# Reading a nanobody interface against Dehydratase from Xanthomonas, edit by edit

The target is Dehydratase, from Xanthomonas.

Target sequence: MVVLDHVLQAVEALHGPRAAARLPQVKFVQPLLPGQTASILLEGEGPRWRFRVQRDDALLVSGELVAEAAA

Starting nanobody: QVKLEESGGGSVQTGGSLRLTCAASGRTSGLHIMGWFRQAPGKEREFVSGINIGNGRTGYADSVKGRFTISRDNAKNTVDLQMNSLKPEDTAIYYCAADKRIAINGFNFKYDYWGQGTQVTVSS

Here is the predicted structure of the unmutated complex.
Amino acid sequence: MVVLDHVLQAVEALHGPRAAARLPQVKFVQPLLPGQTASILLEGEGPRWRFRVQRDDALLVSGELVAEAAA
Amino acid sequence: QVKLEESGGGSVQTGGSLRLTCAASGRTSGLHIMGWFRQAPGKEREFVSGINIGNGRTGYADSVKGRFTISRDNAKNTVDLQMNSLKPEDTAIYYCAADKRIAINGFNFKYDYWGQGTQVTVSS
């Protein structure tokens, strides 16, 4: 869940505050251990994004996020 | 389609200073991080420093903390590395790197875009 918090925070940092976030698809492949570095590839302009969280060449999490702009 | 060009490399004596500049050009929209790596002869490439282009947050390898400072100029689309108190072990080819991904917890990961490198030589 901490990894998904990072994904939502990235979306909000780039696209503004979001409401009613949903995760229609999420695939957990490997955990991100505390203190480990990783990167998020975020694709889309909203309200739907695809994301991949990677540590070097290893995929950790992938999925889709849907969230509307907060009023 | 991002082009990174390093400048500012050269030779200095121990205790000297150099300032490296990396200029990004081409399709630079969506770059979120830039950083510096270095590779000494016979060694693996290692992380030096990174910066979040959007909010200016920085990170440093332990070996350079307190001596090196990374900074950005979003108007010029450049990132600088100020290197002070240089030691012979800082001798390496320094590479600028950039990525469109967002960093979690630090800047030391595999970047997608790389410059050609600039030589830094620190003599005794």
């Amino acid at each position: 869940m901490v990894v998904l918090d990072h994904v939502l925070q990235a979306v909000e940092a780039l696209h503004g505050p979001r409401a009613a976030a949903r995760l229609p698809q999420v695939k957990f492949v490997q955990p991100l251990l505390p203190g480990q570095t990783a990167s998020i590839l975020l694709e889309g302009e909203g309200p739907r994004w695809r994301f991949r969280v990677q540590r070097d060449d290893a995929l950790l999490v992938s999925g889709e996020l849907v969230a509307e702009a907060a009023a | 389609q991002v082009k990174l060009e390093e400048s500012g490399g050269g030779s200095v004596q121990t205790g000297g200073s150099l300032r490296l500049t990396c200029a990004a050009s081409g399709r630079t929209s969506g770059l979120h991080i830039m950083g510096w790596f270095r590779q000494a002869p016979g060694k693996e490439r290692e992380f030096v420093s990174g910066i979040n282009i959007g909010n200016g947050r920085t990170g440093y390898a332990d070996s350079v903390k307190g001596r090196f400072t990374i900074s950005r100029d979003n108007a010029k689309n450049t990132v600088d590395l100020q290197m002070n108190s240089l030691k012979p072990e800082d001798t390496a080819i320094y590479y600028c790197a950039a990525d469109k991904r967002i960093a979690i917890n630090g800047f030391n990961f595999k970047y997608d875009y790389w410059g050609q490198g600039t030589q830094v030589t620190v003599s005794s």

Nothing here was measured in a laboratory: the structures, and every effect on binding, are a model's predictions.

## Trial 1: p.Ala103Tyr + p.Ile104Phe

Both edits sit in CDR3 of the binder, counting residues sequentially along the chain. Against the starting design, which is the best design so far, the pair is predicted to bind far more weakly. Ile104 had packed against target His6, Ala38 and Ile40 and shared a backbone-to-backbone hydrogen bond with Ala38, while Ala103 only grazed Ala38. With two aromatic rings there, the model finds no binding arrangement it trusts. The added bulk is a likely cause, though the edits cannot be separated. Neither is kept.

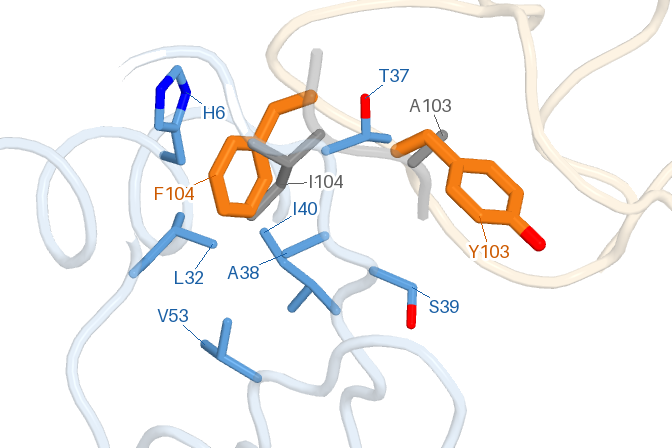
Close-up of p.Ala103Tyr + p.Ile104Phe near target His6, Ala38 and Ile40, with the old side chains gray, the new ones orange and the target's residues blue. Throughout, dashed lines are the polar contacts of just the one model drawn; a bond that most other predictions lack is treated as absent in the text.

## Trial 2: p.Gly106Gln

This single CDR3 edit gives a much lower predicted affinity than the best design so far, still the starting one. Gly106 has no side chain and makes only slight contact with target Thr37. Gln106 brings a long polar side chain, and the predicted complex loses its definition. Since the glycine contributes so little contact itself, the inference is that the larger residue does not fit here. Glycine stays.

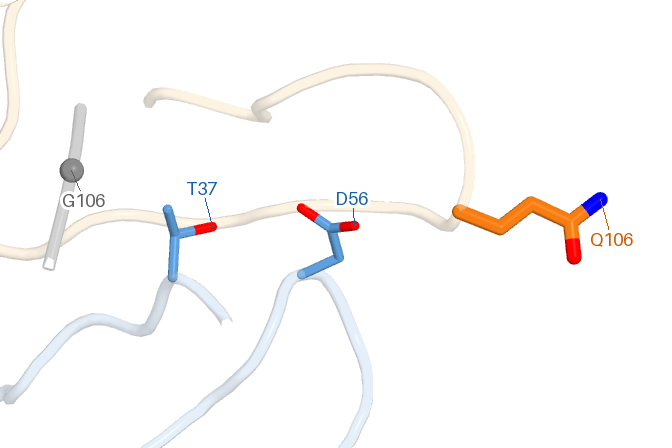
Close-up of p.Gly106Gln, the variant laid onto the earlier design's pose, near target Thr37 and Asp56.

## Trial 3: p.Ile104Leu

Predicted affinity decreases sharply with this edit, made alone at the centre of CDR3. Ile104 packs on target His6, Ala38 and Ile40, and its backbone pairs with that of Ala38. Leucine is just as greasy and much the same size, yet no reliable interface is predicted for Leu104. What differs is where the side chain branches, so shape probably matters here as well as hydrophobicity. Ile104 remains in the best design so far.

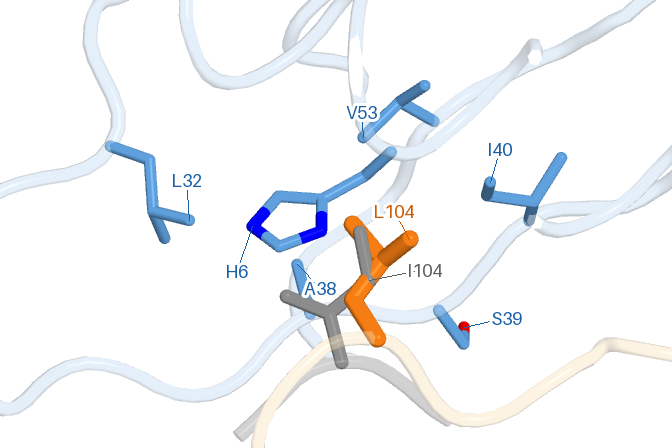
Close-up of p.Ile104Leu near target His6, Ala38 and Ile40.

## Trial 4: p.Arg101Glu + p.Ile102Leu

The double edit is predicted to weaken binding greatly. In the best design so far, Arg101 lies along target Ser39, Ile40 and Leu41, and its CDR3 neighbour Ile102 packs on Ala10 and Ile40 while sharing a backbone-to-backbone hydrogen bond with Ile40. Neither set of contacts can be confirmed for the variant, whose placement is uncertain. Glutamate reverses the charge at 101, which may be the heavier blow, but the pair leaves this open. Both edits are dropped.

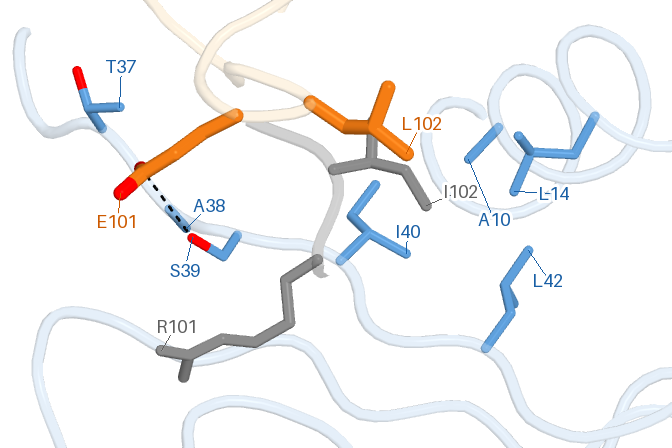
Close-up of p.Arg101Glu + p.Ile102Leu near target Ala10, Ser39 and Ile40.

## Trial 5: p.Ile102Lys + p.Phe109Asp

Far weaker binding is predicted for this pair, which puts a charge at two greasy CDR3 positions. Ile102 had packed on target Ala10 and Ile40, and Phe109 on Ser39. After the edits the model no longer settles on a dependable complex. A lysine facing alanine and isoleucine would plausibly be a poor match, although the aspartate at 109 could share the blame. The best design so far is unchanged.

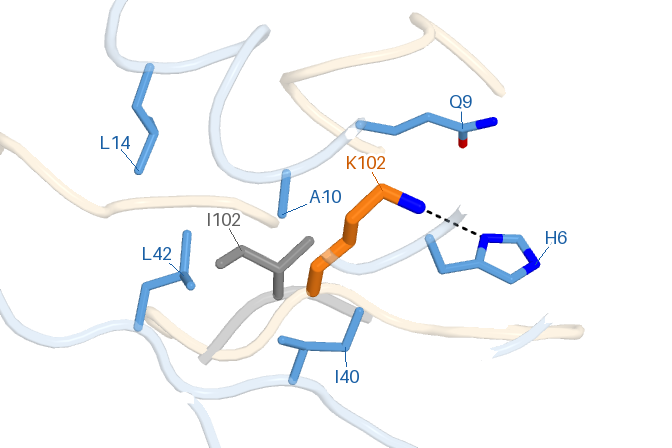
Close-up of p.Ile102Lys near target Ala10, Leu14 and Ile40.

## Trial 6: p.Ile102Val + p.Ile104Arg

This pair's predicted affinity is much lower than that of the best design so far. One edit is mild, trimming Ile102 where it meets target Ala10 and Ile40. The other is drastic, replacing Ile104, which packs on His6, Ala38 and Ile40, with a long charged residue. No trustworthy interface results. The arginine is the likelier culprit, because it puts charge where a greasy side chain had been, but valine is not cleared. Both isoleucines stay.

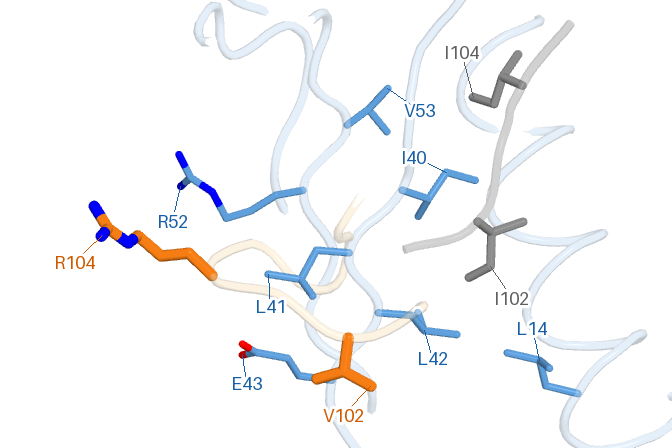
Close-up of p.Ile102Val + p.Ile104Arg, the variant laid onto the earlier design's pose, near target Leu14, Ile40 and Val53.

## Trial 7: p.His32Trp + p.Lys110Tyr

Here one edit is in CDR1 and the other near the end of CDR3, and together they are predicted to bind much more weakly. His32 had packed on target Leu14. Lys110 had packed on Asp56, hydrogen-bonded to it through its own backbone, and formed a salt bridge with Asp57. Tyrosine cannot supply that positive charge, a plausible reason for the loss, though the larger ring at 32 may also contribute. With the complex poorly defined, neither edit advances.

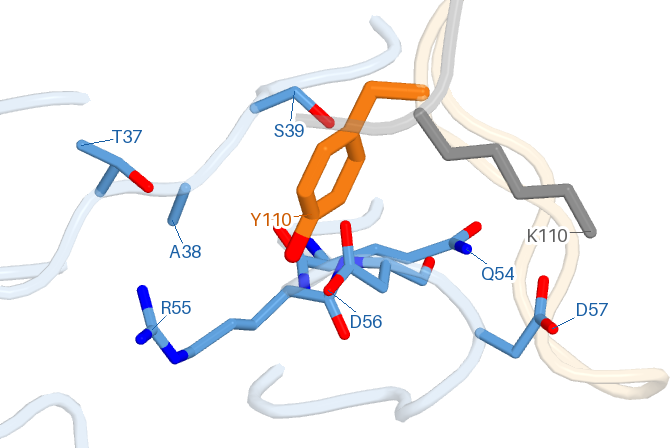
Close-up of p.Lys110Tyr, the variant laid onto the earlier design's pose, near target Asp56 and Asp57.

## Trial 8: p.Ala103Leu + p.Phe109Trp

Predicted affinity is lower for this CDR3 pair, plainly but not drastically, and this time the interface can be read. Leu103 packs on target Ser39, where Ala103 had only brushed Ala38. Trp109 spreads over Thr37, Ala38, Ser39 and Arg55, where Phe109 had packed on Ser39. Asn105 also gains a hydrogen bond from its backbone to Thr37. Against these gains, Lys110 loses its salt bridge with Asp57, which may outweigh the extra packing. The best design so far stands.

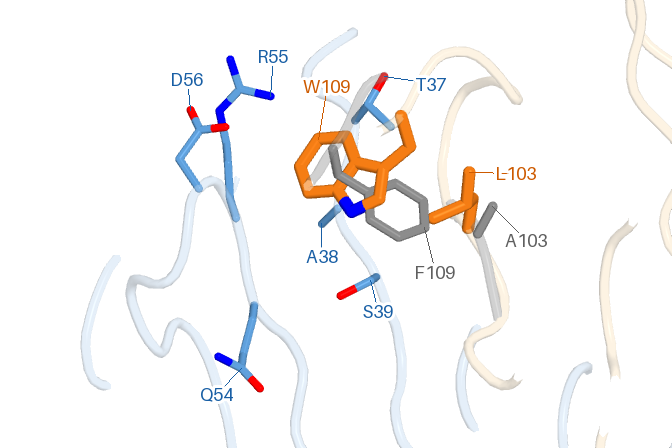
Close-up of p.Ala103Leu + p.Phe109Trp near target Thr37, Ala38, Ser39 and Arg55.

## Trial 9: p.His32Phe

On its own, this CDR1 edit is predicted to weaken binding severely. His32 packs on target Leu14, and phenylalanine would keep an aromatic ring there while removing the polar nitrogens. A greasier ring beside a leucine sounds harmless, yet the model cannot place the variant with confidence. The recorded contacts do not explain why. Histidine is retained.

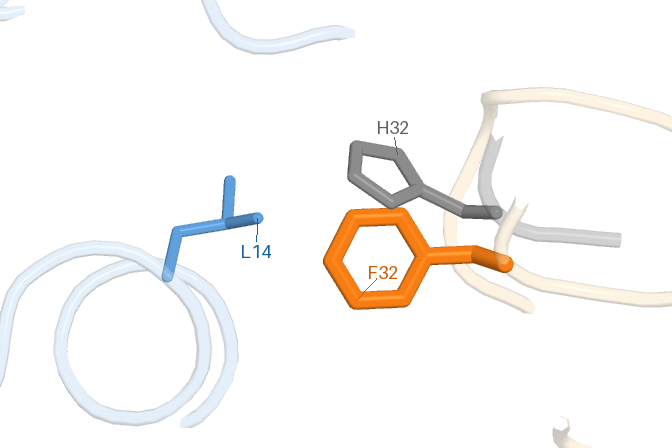
Close-up of p.His32Phe near target Leu14.

## Trial 10: p.Arg101Phe

Predicted affinity drops steeply with this lone CDR3 edit. Arg101 packs along target Ser39, Ile40 and Leu41, a stretch that offers both polar and greasy surface. Phenylalanine could in principle suit the greasy part, but it lacks arginine's charge and length, and no dependable pose emerges. The inference is that hydrophobicity alone cannot replace arginine here. Arg101 stays in the best design so far.

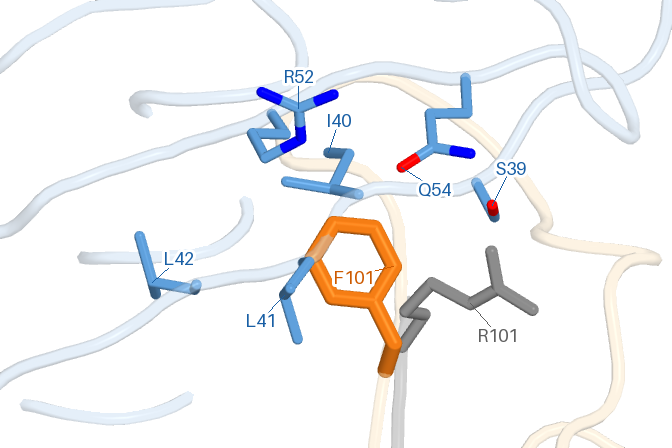
Close-up of p.Arg101Phe, the variant laid onto the earlier design's pose, near target Ser39, Ile40 and Leu41.

## Trial 11: p.Ala103Ile + p.Asn105Tyr

The two CDR3 edits together are predicted to bind far more weakly. Ala103 makes only passing contact with target Ala38, whereas the side chain of Asn105 hydrogen-bonds to the backbone of Gln36. Both replacements are bulkier, and the model gives no firm account of where they land. Losing the compact amide of Asn105 is one plausible cause, with Ile103 a possible second. Neither is carried forward.

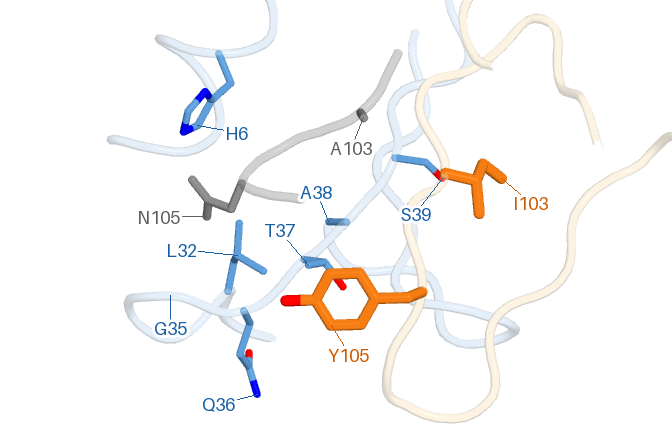
Close-up of p.Ala103Ile + p.Asn105Tyr, the variant laid onto the earlier design's pose, near target Gln36, Thr37 and Ala38.

## Trial 12: p.Lys100Arg

This edit, at the start of the CDR3 contact stretch, gives a higher predicted affinity than the best design so far, and it is kept. Both lysine and arginine are positively charged, and neither holds a steady contact with the target. The one recorded change is a loss: Ile102 no longer packs on target Ile40. The contacts therefore do not explain the gain. From here on, the best design so far carries Arg100.

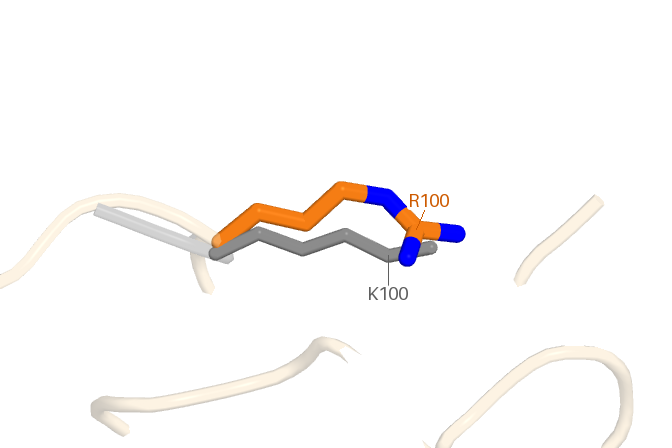
Close-up of p.Lys100Arg, with no target residue close enough to be drawn.

## Trial 13: p.Arg101Lys + p.Asn105Ala

Measured against the Arg100 design, the pair is predicted to bind much more weakly. Lys101 keeps the positive charge of Arg101, which had packed on target Ser39, Ile40 and Leu41. Ala105 gives up the side chain that hydrogen-bonded to the backbone of Gln36. The predicted complex becomes unreliable. Removing that polar group is a reasonable suspect, but lysine may also fall short of arginine. Both edits are discarded.

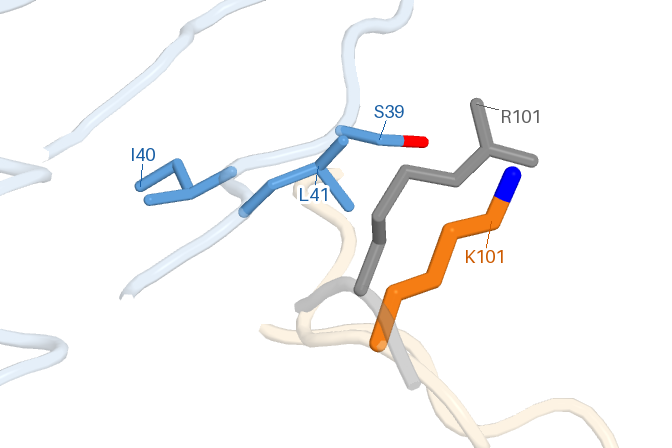
Close-up of p.Arg101Lys near target Ser39, Ile40 and Leu41.

## Trial 14: p.Ile33Thr + p.Gly54Ala

Predicted affinity increases with this pair, one edit in CDR1 and one in CDR2, and both join the best design so far. Neither original residue had a steady contact with the target. Thr33 still has none, but Ala54 now packs on target Ala13 and Leu14. That small greasy contact probably helps, though the trial cannot show how much of the gain belongs to Thr33.

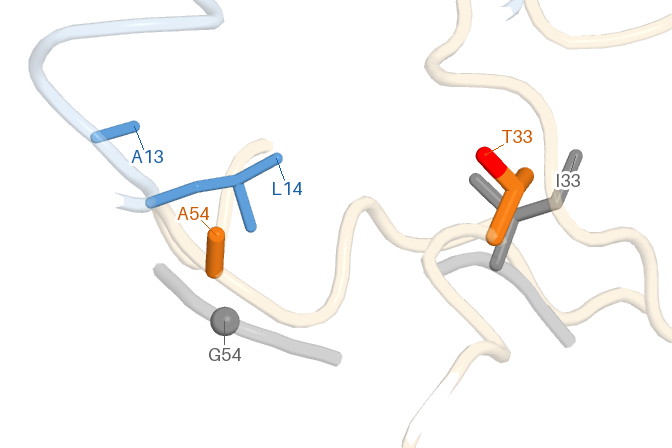
Close-up of p.Ile33Thr + p.Gly54Ala near target Ala13 and Leu14.

## Trial 15: p.Ile102His + p.Asn105Gln

Against the design now carrying Thr33, Ala54 and Arg100, these CDR3 edits are predicted to weaken binding greatly. Ile102 had packed on target Ala10 and Leu14, with its backbone bonded to that of Ile40. Asn105 had packed on Gly35 and hydrogen-bonded through its side chain to the backbone of Gln36. Glutamine keeps the amide but is longer, and histidine is more polar than isoleucine. Either mismatch could explain the unsettled pose. Neither edit is retained.

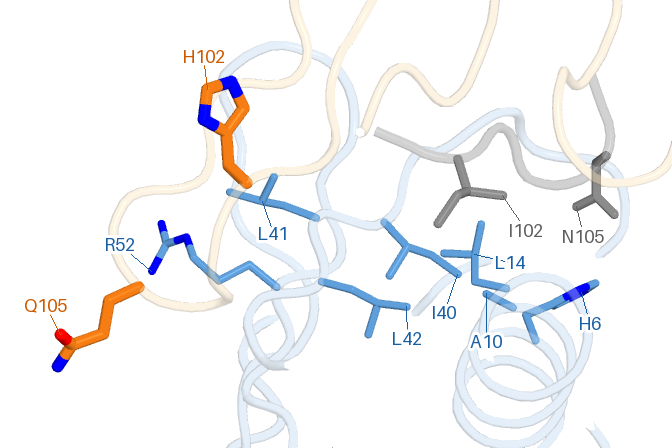
Close-up of p.Ile102His + p.Asn105Gln, the variant laid onto the earlier design's pose, near target Ala10, Leu14 and Ile40.

## Trial 16: p.Arg101Ala + p.Ile104Thr

Much lower affinity is predicted when these two CDR3 side chains are cut back together. Arg101 had covered target Ser39, Ile40 and Leu41, and Ile104 had packed on His6, Ala38 and Ile40. Alanine is far shorter than arginine, and threonine is more polar than isoleucine. Lost contact surface is the likely reason that no credible interface remains, with the shares unknown. The best design so far keeps both originals.

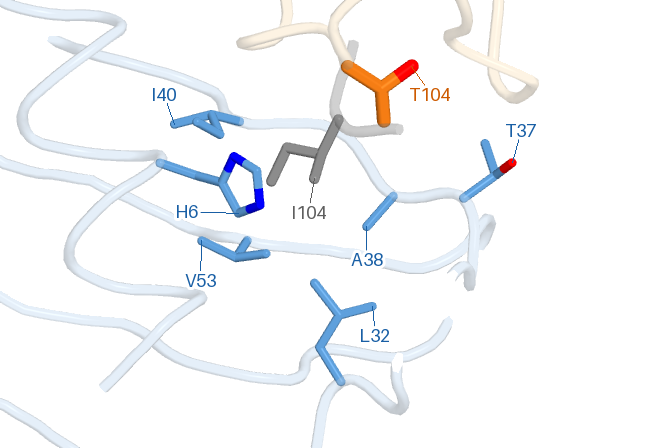
Close-up of p.Ile104Thr, the variant laid onto the earlier design's pose, near target His6, Ala38 and Ile40.

## Trial 17: p.Arg100Ile + p.Ile104Arg

The pair is predicted to bind far more weakly than the best design so far. Arg100, the residue gained earlier, now lightly touches target Ile40 and Leu41, and Ile104 holds its usual place against His6, Ala38 and Ile40. The edits remove a charge at 100 and introduce one at 104, and the model loses confidence in the complex. Charge in the greasy site around Ile104 is a likely problem. What Ile100 does alone remains unknown, and both edits are set aside.

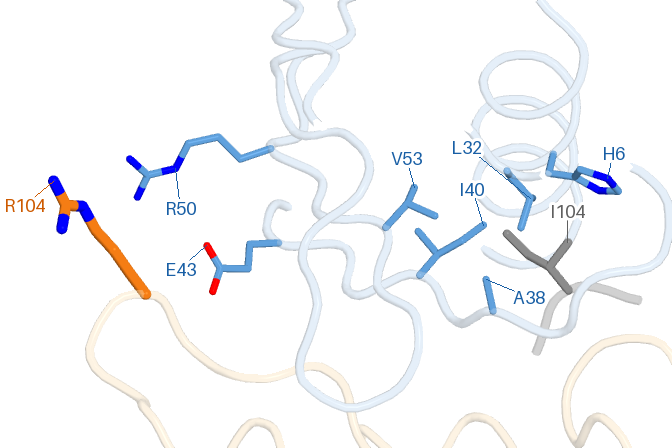
Close-up of p.Ile104Arg, the variant laid onto the earlier design's pose, near target His6, Ala38 and Ile40.

## Trial 18: p.Asn55Asp + p.Phe109Ile

With one edit in CDR2 and one in CDR3, the design is predicted to bind more tightly, and both changes are kept. Residue 55 just touches target Ala13 before and after. Phe109 had packed on Thr37 and Ser39, while Ile109 only skims Thr37, Ala38 and Ser39. Nearby, the backbone of Asn108 gains a hydrogen bond to Thr37 and Lys110 packs on Asp57, though Lys110 gives up its backbone hydrogen bond to Asp56. The smaller side chain at 109 may let its neighbours settle better, but Asp55 could also contribute.

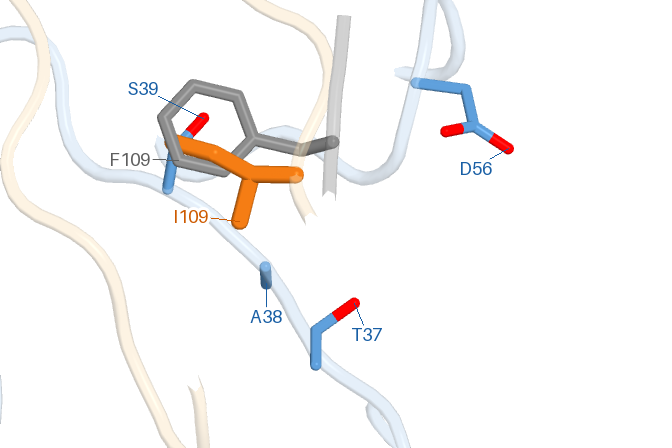
Close-up of p.Phe109Ile near target Thr37, Ala38, Ser39 and Asp56.

## Trial 19: p.Arg101Thr + p.Lys110Gly

Predicted affinity falls heavily for this CDR3 pair. Arg101 had packed on target Ser39, Ile40 and Leu41. Lys110 had packed on Asp56 and Asp57 and formed a salt bridge with Asp57. The edits remove two positive charges at once, and no well-supported pose is left. Losing the partner for Asp57 is a plausible cause, but the trial does not separate it from the loss of Arg101. Neither edit is adopted.

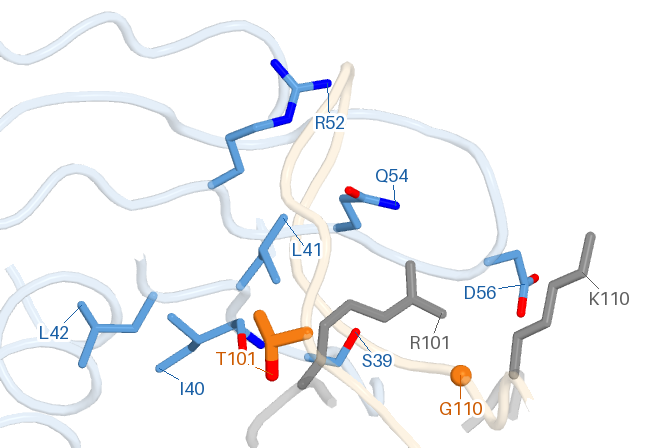
Close-up of p.Arg101Thr + p.Lys110Gly, the variant laid onto the earlier design's pose, near target Ser39, Ile40 and Asp56.

## The best design overall

The best design is the one reached with p.Asn55Asp + p.Phe109Ile. Relative to the starting nanobody it carries p.Ile33Thr, p.Gly54Ala, p.Asn55Asp, p.Lys100Arg and p.Phe109Ile. Its predicted affinity is much higher than the starting design's, and the model is confident of its interface.

Final sequence: QVKLEESGGGSVQTGGSLRLTCAASGRTSGLHTMGWFRQAPGKEREFVSGINIADGRTGYADSVKGRFTISRDNAKNTVDLQMNSLKPEDTAIYYCAADRRIAINGFNIKYDYWGQGTQVTVSS

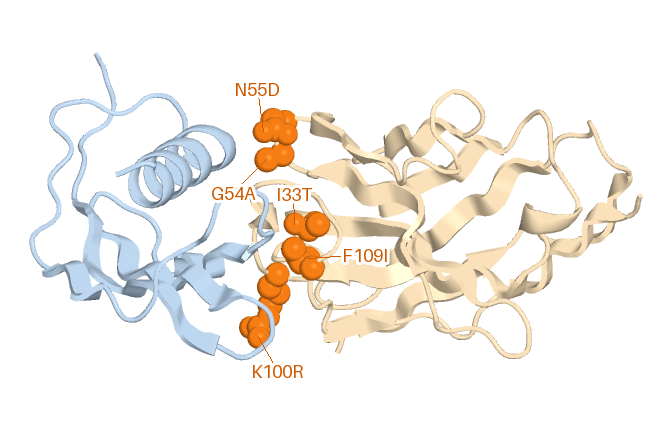
The whole final complex, with the target pale blue, the binder pale orange and the side chains that differ from the start shown as orange spheres.

## What this target wants from a binder

The predictions favor a CDR3 that lies along the target's 36 to 41 stretch and reaches Asp56 and Asp57. At 104 they favor isoleucine, packed among target His6, Ala38 and Ile40: leucine alone is predicted to be far worse, and phenylalanine, threonine and arginine fail in pairs. Isoleucine is also the safe choice at 102, beside Ala10, although every replacement there was tested with a second edit.

Arginine is favored at 101, against Ser39, Ile40 and Leu41. Phenylalanine fails there alone; glutamate, lysine, alanine and threonine fail in company. Asparagine at 105 suits the backbone of Gln36, and lysine at 110 suits the acidic pair Asp56 and Asp57, but the evidence for both comes only from paired edits. His32, beside Leu14, and Gly106, near Thr37, are best left alone, since a single replacement at each is predicted to be costly.

Improvement is predicted around this core. Arginine at 100 helps for reasons the contacts do not show. Alanine at 54 adds contact with the target helix at Ala13, and a modest isoleucine at 109 appears in the best design, but each arrived with a partner edit. The designs to avoid are those that put charge at 102 or 104, take it away from 101 or 110, or add bulk at 106. Larger residues at 103 have no support either, though none was tried alone.